Substitutions in a nanobody against a Legionella DUF2795 protein

The target was a DUF2795 domain-containing protein from Legionella, or possibly one domain of it.

Target sequence: MSRSQDINPIEVQKYLKGINFPASKQNIIDCAKKNGAPSEVVDTIKNIKEEQFSSPTDISKHINKH

Starting nanobody, numbered sequentially along the chain: QVQLQESGGGLVQAGGSLRLSCAASGSISSADMETWYRQAPGKQREWVATMFPDGVIMYASSVEGRFTLSRDNAKNTVYLQMNSLKPEDTAVYYCNLLRGGHEYWGQGTQVTVSS

Structure prediction before any mutation:
């Protein structure tokens, strides 16, 4: 339970090799799955409110925002 | 709070090189994410490169192999070495730093690559 609260952006980023920006949330999810991301990482991406991303920084900025 | 200032832009012939600098007014730490973006007139701002806290660097495919991002902690400065420049690299280049969920932006430095 507490493990899924705050995923370090570095954990998400290591599954995004080969991604192009701008990217949709679905593009990011597909890339992460292709790179072997566990369900915890995929769920973290799914829970981001934003649907479009301009950079890895843009993804990290919106991870864990509460 | 952090203030960022870019420098090193200018006019260069195609095939040439430039090194951009982004100097921070405060300390840059290994926990920060450092990013370069660029924007040509009439176009959307485009991601160029990001350095993650663990030192991993990602590059946009359009610049990979030509641009190198690096950091000098003693000078609180991030560098973008740009080699094999092309006219399509012409843009205002912006430095960005993400710290604790907050973004800081420089004012930009113009890079113009003539054919």

Nothing was measured in a lab, so all structures and effects described here are computed predictions.

The first candidate, Thr35His + Phe52His + Leu98Phe, was a poorer predicted binder than the starting nanobody. Originally, Thr35 in CDR1 hydrogen-bonded to target Thr57, Phe52 in CDR2 lay against target Gln13 and Pro56, and Leu98 in CDR3 rested on target Thr57, Ser60 and Lys61. The candidate could not be placed reliably, leaving its new contacts unknown.

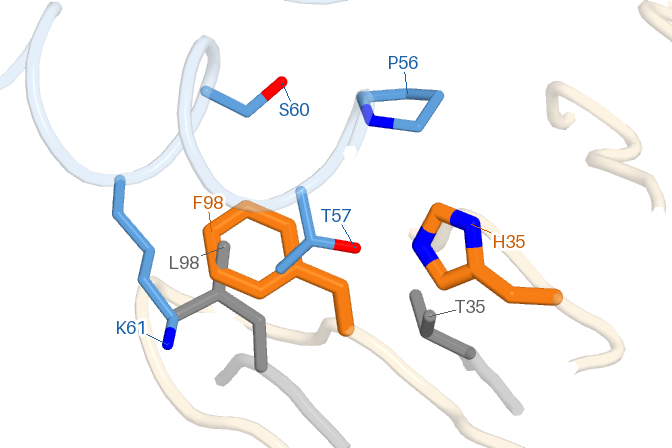
Leu98Phe and Thr35His with target Pro56, Thr57, Ser60 and Lys61, with old side chains in gray, new ones in orange and target residues in blue. In every panel, a dashed line is a polar contact in that particular model; the description keeps to bonds found in a majority of the models.

Thr50Val + Glu103Pro was predicted to be severely damaging. Thr50 in CDR2 had touched target Pro56, and Glu103 in CDR3 had formed a salt bridge with target Lys61. No dependable pose emerged, but proline cannot pair with a charge and constrains the backbone, either of which may have hurt.

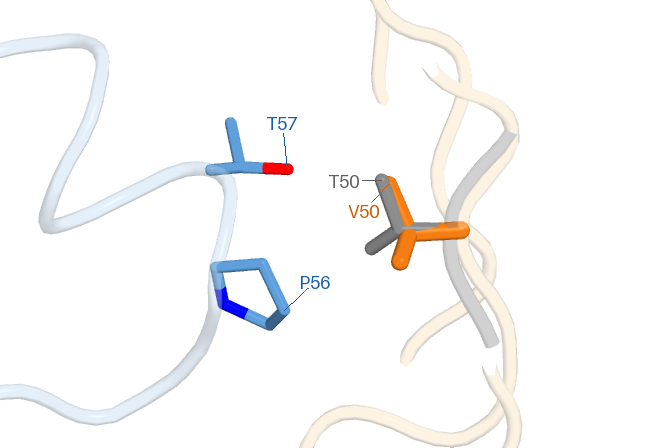
Thr50Val, laid onto the earlier pose, with target Pro56 and Thr57.

Leu98Arg + Gly101Met gave a poorer predicted binder, with an uncertain placement. Gly101 in CDR3 had made no lasting contact, whereas Leu98 had packed against target Lys61, where arginine could have brought two positive charges together. The starting nanobody remained the current lead.

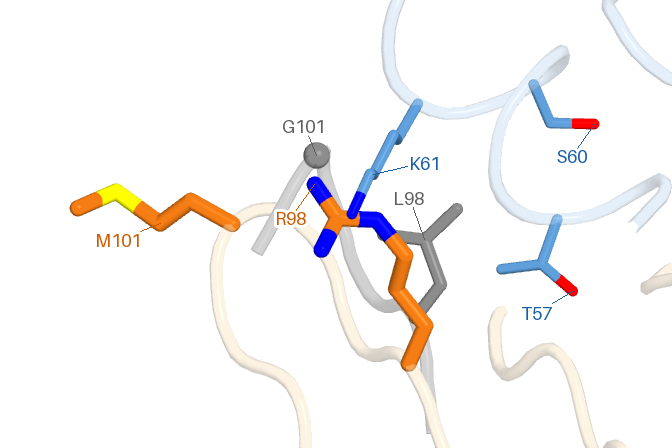
Leu98Arg and Gly101Met with target Thr57, Ser60 and Lys61.

Ala31Asp + Met33His, both in CDR1, was predicted to be advantageous and became the current lead. Position 31 had no stable contact before or after. His33 kept methionine's packing on target Thr57 and Ser60 and added a hydrogen bond to Ser60, while the nanobody's Thr50 gained one to target Thr57. A ring that both packs and hydrogen-bonds plausibly suited these small hydroxyl-bearing residues, although histidine was not tested alone.

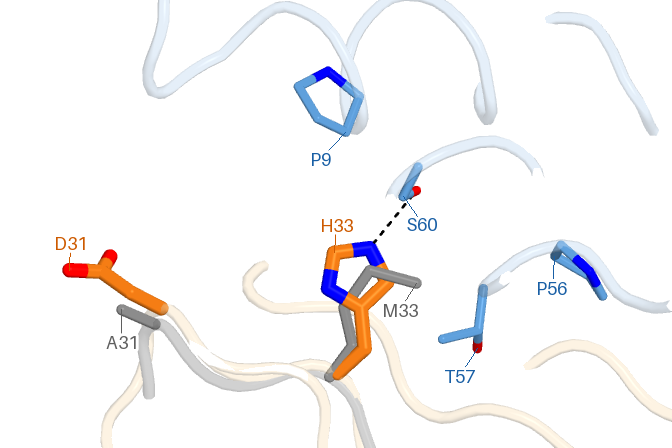
Met33His and Ala31Asp with target Pro9, Pro56, Thr57 and Ser60.

Against this lead, Ile28Leu + Pro53Gly + Leu98Trp was predicted to be damaging. Position 28 in CDR1 stayed off the target, glycine gave up most of proline's CDR2 contact with target Ile10, and tryptophan covered the same residues as leucine. Despite some new packing by CDR2, the nanobody lost Thr50's hydrogen bond and Glu103's packing on target Lys61.

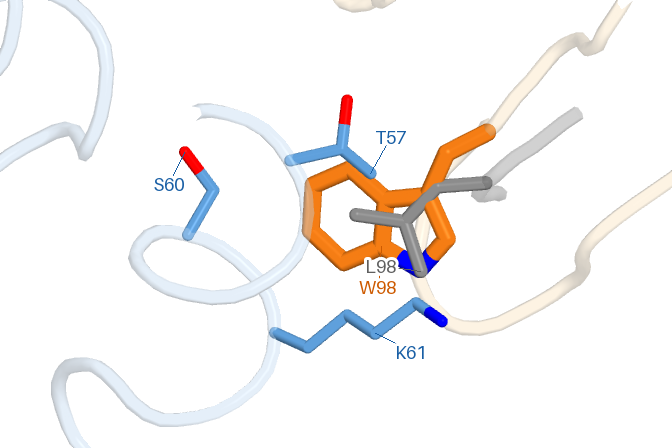
Leu98Trp with target Thr57, Ser60 and Lys61.

Ile57Thr + Leu98Trp + His102Val was also a poorer predicted binder. Nanobody positions 57 in CDR2 and 102 in CDR3 had no persistent contacts in either form. Trp98 lay on target Thr57 and Lys61 but missed Ser60, and the same Thr50 and Glu103 contacts disappeared, this time with no gains elsewhere.

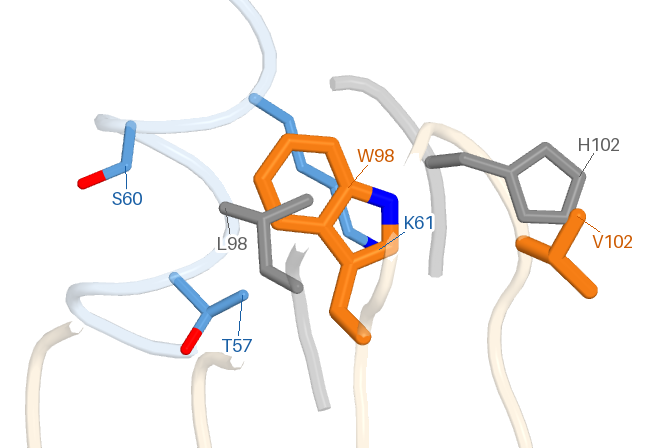
Leu98Trp and His102Val with target Thr57, Ser60 and Lys61.

For Pro53Tyr + Leu98Gln, the predicted effect was damaging. Tyrosine only brushed target Asn8 and Ile10, and glutamine exchanged leucine's broad packing for a hydrogen bond to target Thr57. New contacts formed elsewhere, but His33 lost its hold on target Ser60 and Thr35 lost its hydrogen bond, suggesting that the new polar contact was a poor trade.

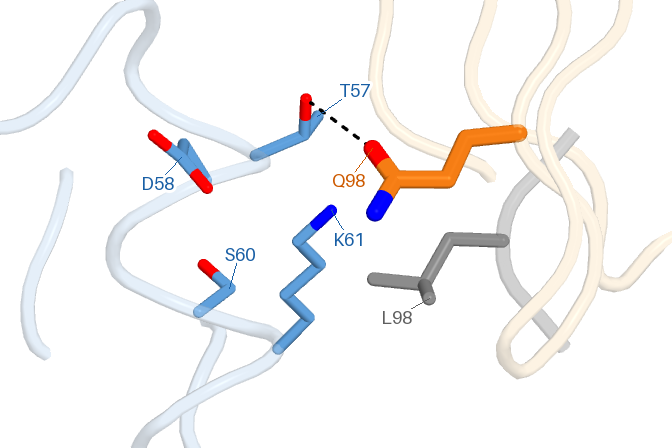
Leu98Gln with target Thr57, Asp58, Ser60 and Lys61.

His33Gly + Asn96Ser was a much poorer predicted binder. Without the histidine ring, position 33 lost target Ser60 and scarcely reached Thr57. Serine at CDR3 position 96 gave up only a faint contact with target Thr57, so removing the histidine was the likelier cause.

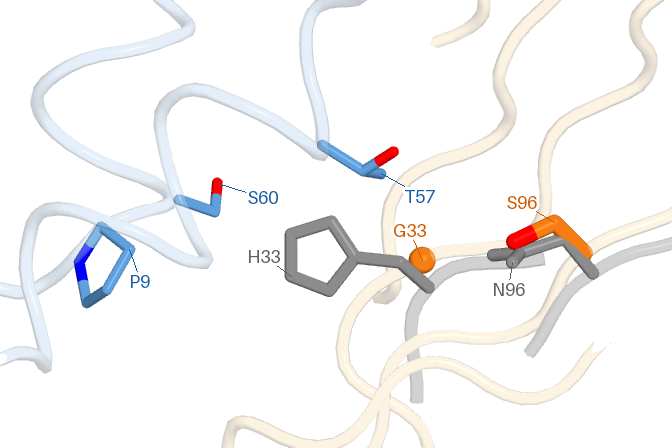
His33Gly and Asn96Ser with target Pro9, Thr57 and Ser60.

Pro53Gly + Ile57Thr + Leu98Trp was a better predicted binder and became the current lead. Gly53 only grazed target Ile10, the nanobody's Thr57 made no stable contact, and Trp98 packed on target Thr57 and Lys61. Thr50's hydrogen bond was lost, but His33 and Phe52 gained packing on target Ile10, as did CDR2 Met58 on target Leu16. Removing proline may have let neighboring side chains settle onto these hydrophobic residues. Each substitution had already appeared in a less favorable candidate, so the benefit apparently depended on the combination.

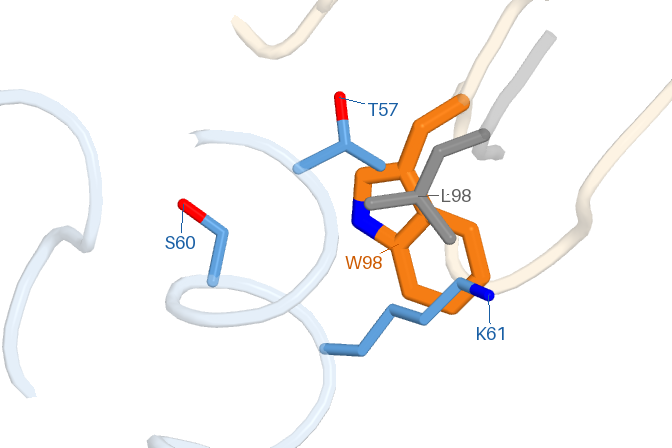
Leu98Trp with target Thr57, Ser60 and Lys61.

Arg99Gln + Gly101Asn was predicted to be damaging. Neither CDR3 position engaged the target consistently before or after, so the contacts did not explain the outcome.

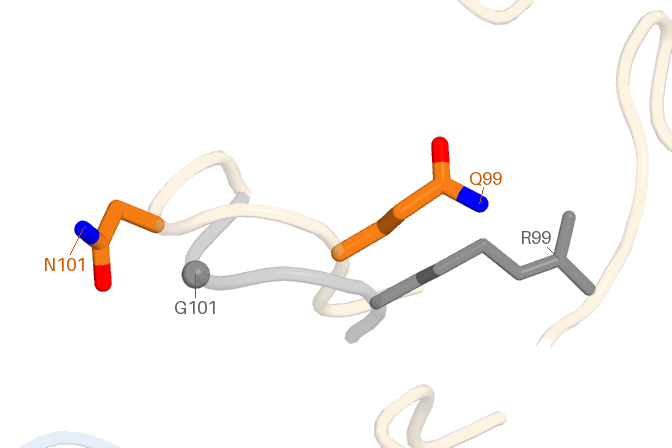
Arg99Gln and Gly101Asn, with no target residue close enough to be drawn.

Asp32Ala + Arg99Gln was predicted to be advantageous and took over as the current lead. Position 32 in CDR1 skimmed target Ile10 in both forms, and position 99 remained out of contact. Removing a charge near hydrophobic Ile10 may have helped, but no change in contacts accounted for the gain.

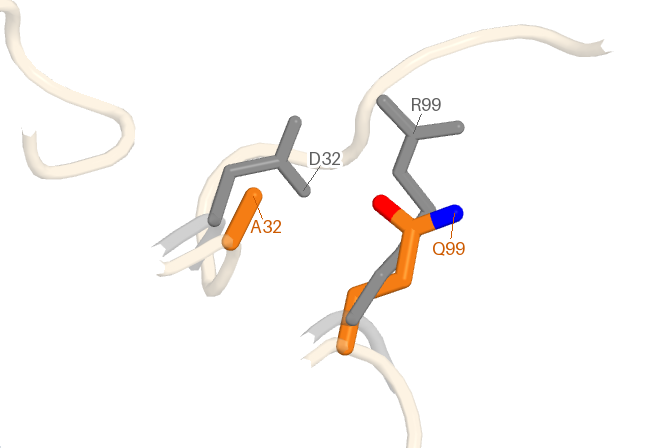
Asp32Ala and Arg99Gln, with no target residue close enough to be drawn.

Ile28Leu + Gly100Arg was predicted to be tolerated, performing about as well as the current lead, which was kept. Consistent with this, neither the CDR1 nor the CDR3 position held a contact before or after.

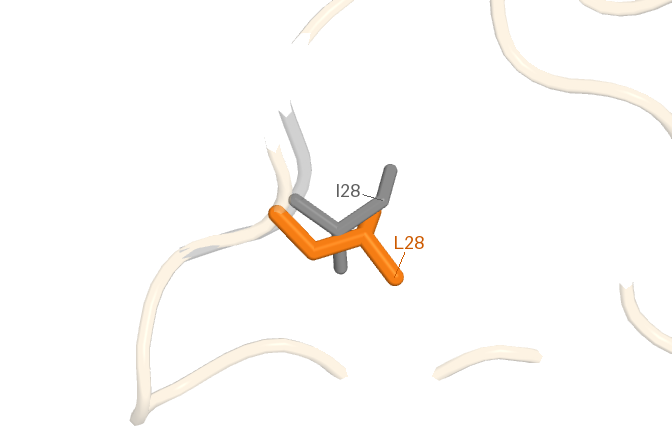
Ile28Leu, with no target residue close enough to be drawn.

Phe52Tyr + Glu103Val produced a far poorer predicted binder. Phe52 had spanned target Ile10, Gln13 and Pro56, whereas tyrosine hydrogen-bonded to Gln13 and kept Ile10 but lost Pro56. Uncharged valine also gave up the salt bridge to target Lys61, so either substitution could have been responsible.

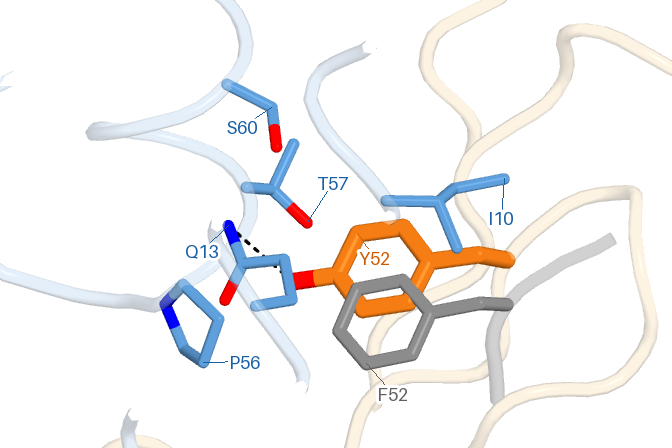
Phe52Tyr with target Ile10, Gln13, Pro56, Thr57 and Ser60.

Asp31Gly + Phe52Val + Met58Arg was predicted to be damaging. Position 31 remained marginal to target Ile10, and the smaller Val52 no longer reached target Pro56. Arg58 hydrogen-bonded to the backbone of target Gln13 and Lys14 and packed on Leu16 and Lys17, but it too left Pro56. A salt bridge that the current lead made between CDR2 Asp54 and target Lys14 also vanished. The new hydrogen bonds apparently did not offset these losses.

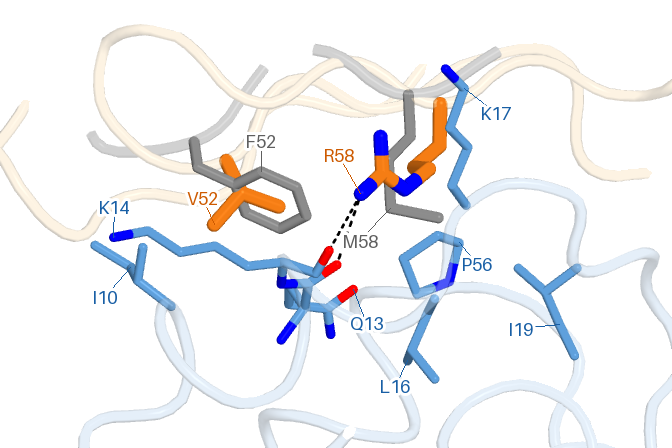
Met58Arg and Phe52Val with target Ile10, Gln13, Lys14, Leu16, Lys17, Ile19 and Pro56.

His33Ser + Phe52Met was a much poorer predicted binder. Serine, though able to hydrogen-bond, seemed too short to replace histidine, losing target Ile10 and Ser60 and hardly meeting Thr57. Methionine retained target Ile10 and Gln13 but not Pro56, and Asp54 again lost its salt bridge.

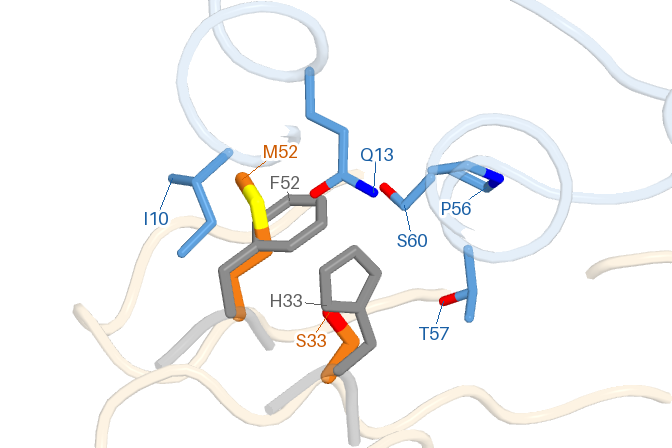
His33Ser and Phe52Met with target Ile10, Gln13, Pro56, Thr57 and Ser60.

The prediction for Ser30Gly + Gly53Arg + Trp98Ser was severely damaging. Positions 30 in CDR1 and 53 in CDR2 lost their light contacts with target Ile10, and serine replaced none of tryptophan's packing on target Thr57 and Lys61. The nanobody shifted on the target, and His33 lost Ile10 and Ser60. Lost bulk at 98 or added bulk at 53 could have driven the movement.

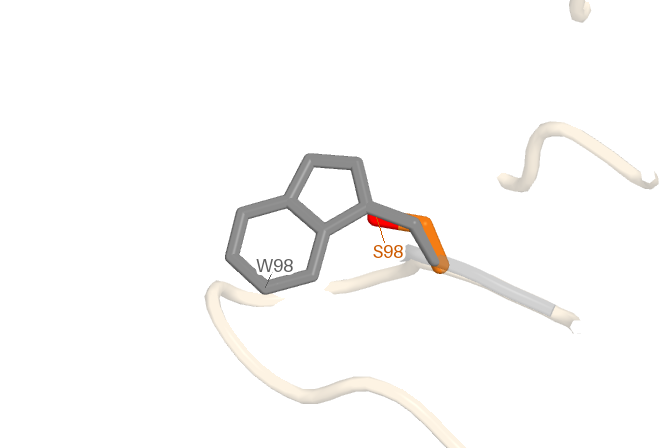
Trp98Ser, with the old binder laid onto the new pose and no target residue close enough to be drawn.

Thr35Pro + Glu103Gln was a poorer predicted binder. Proline lacked the hydroxyl for threonine's hydrogen bond to target Thr57, and glutamine kept glutamate's shape without the charge for a salt bridge to target Lys61. Both were left with only glancing contacts, and Phe52 slipped off target Pro56.

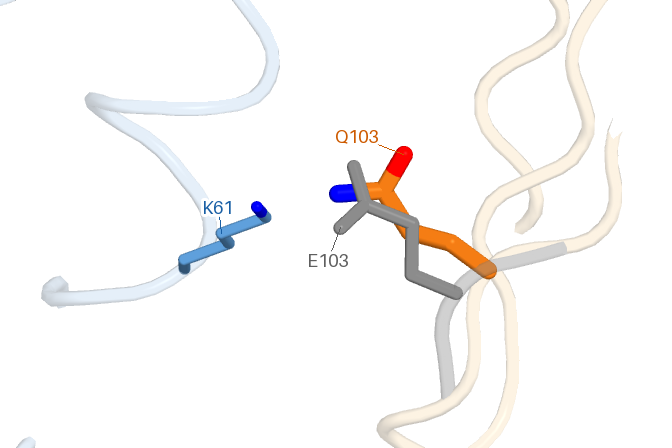
Glu103Gln with target Lys61.

His33Ile + Phe52Asn + Trp98Tyr was predicted to be strongly damaging. Isoleucine kept only target Thr57 of histidine's partners. Asparagine touched target Ile10 and hydrogen-bonded to Gln13 but lost Pro56, and the Asp54 salt bridge broke. Tyr98 preserved tryptophan's contacts, making positions 33 and 52 the likelier sources of harm.

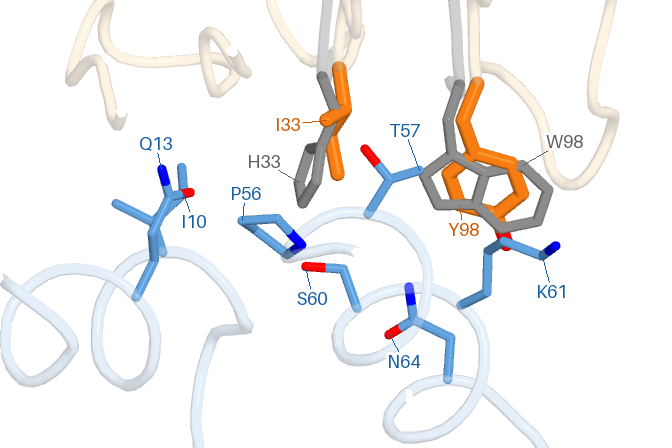
His33Ile and Trp98Tyr with target Ile10, Gln13, Pro56, Thr57, Ser60, Lys61 and Asn64.

Phe52Tyr + Glu103Asp was a far poorer predicted binder. Tyrosine again gained a hydrogen bond to target Gln13 and lost Pro56. Because aspartate kept the salt bridge to target Lys61, suspicion fell on tyrosine's added hydroxyl, although an effect of the shorter acid could not be excluded.

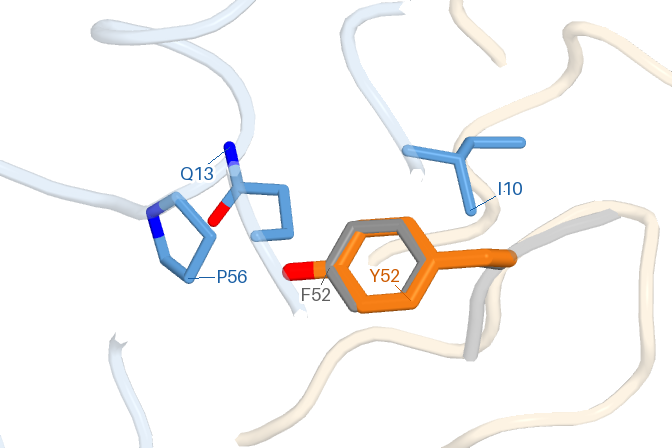
Phe52Tyr with target Ile10, Gln13 and Pro56.

The best design overall carried Ala31Asp + Asp32Ala + Met33His + Pro53Gly + Ile57Thr + Leu98Trp + Arg99Gln. It was a far better predicted binder than the starting nanobody, with a confidently modelled interface.

Final sequence: QVQLQESGGGLVQAGGSLRLSCAASGSISSDAHETWYRQAPGKQREWVATMFGDGVTMYASSVEGRFTLSRDNAKNTVYLQMNSLKPEDTAVYYCNLWQGGHEYWGQGTQVTVSS

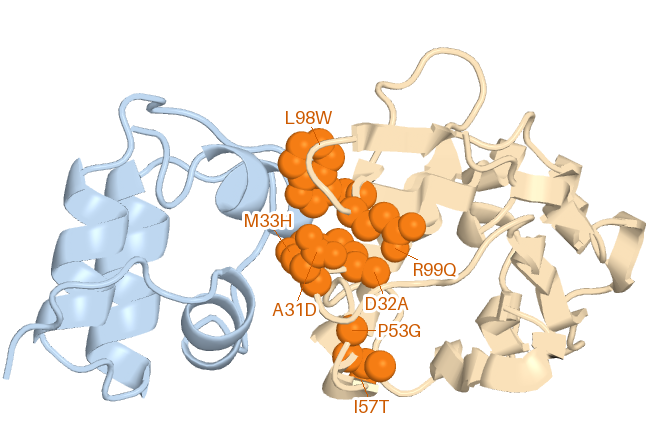
The whole final complex, with the target in pale blue, the nanobody in pale orange and side chains that differ from the start as orange spheres.

For this target, the predictions favored broad packing around its Ile10, Pro56 and Thr57, supported by a few polar contacts. Nanobody position 33 did best with histidine, which packed on the target and hydrogen-bonded to its Ser60. Position 52 favored phenylalanine spanning target Ile10, Gln13 and Pro56, and position 98 a large hydrophobic side chain over target Thr57 and Lys61, with tryptophan advantageous only alongside the nanobody's Gly53 and Thr57. Met58 covered target Leu16 and Pro56, Thr35 supplied a hydroxyl for target Thr57, and the acidic Asp54 and Glu103 paired with target Lys14 and Lys61, respectively. The framework contributed through residues that were never varied: Tyr37 hydrogen-bonded to target Ser55, Trp47 lay on target Phe21, Ser55 and Pro56, and Ser61 hydrogen-bonded to target Asn20.

The predictions disfavored candidates that shrank position 33, put polar side chains at 98 or bulky ones at 53, removed the charge at 103, or replaced Phe52, even when the replacement offered a new hydrogen bond. Since substitutions were always tested in groups, these preferences remain inferences about individual positions.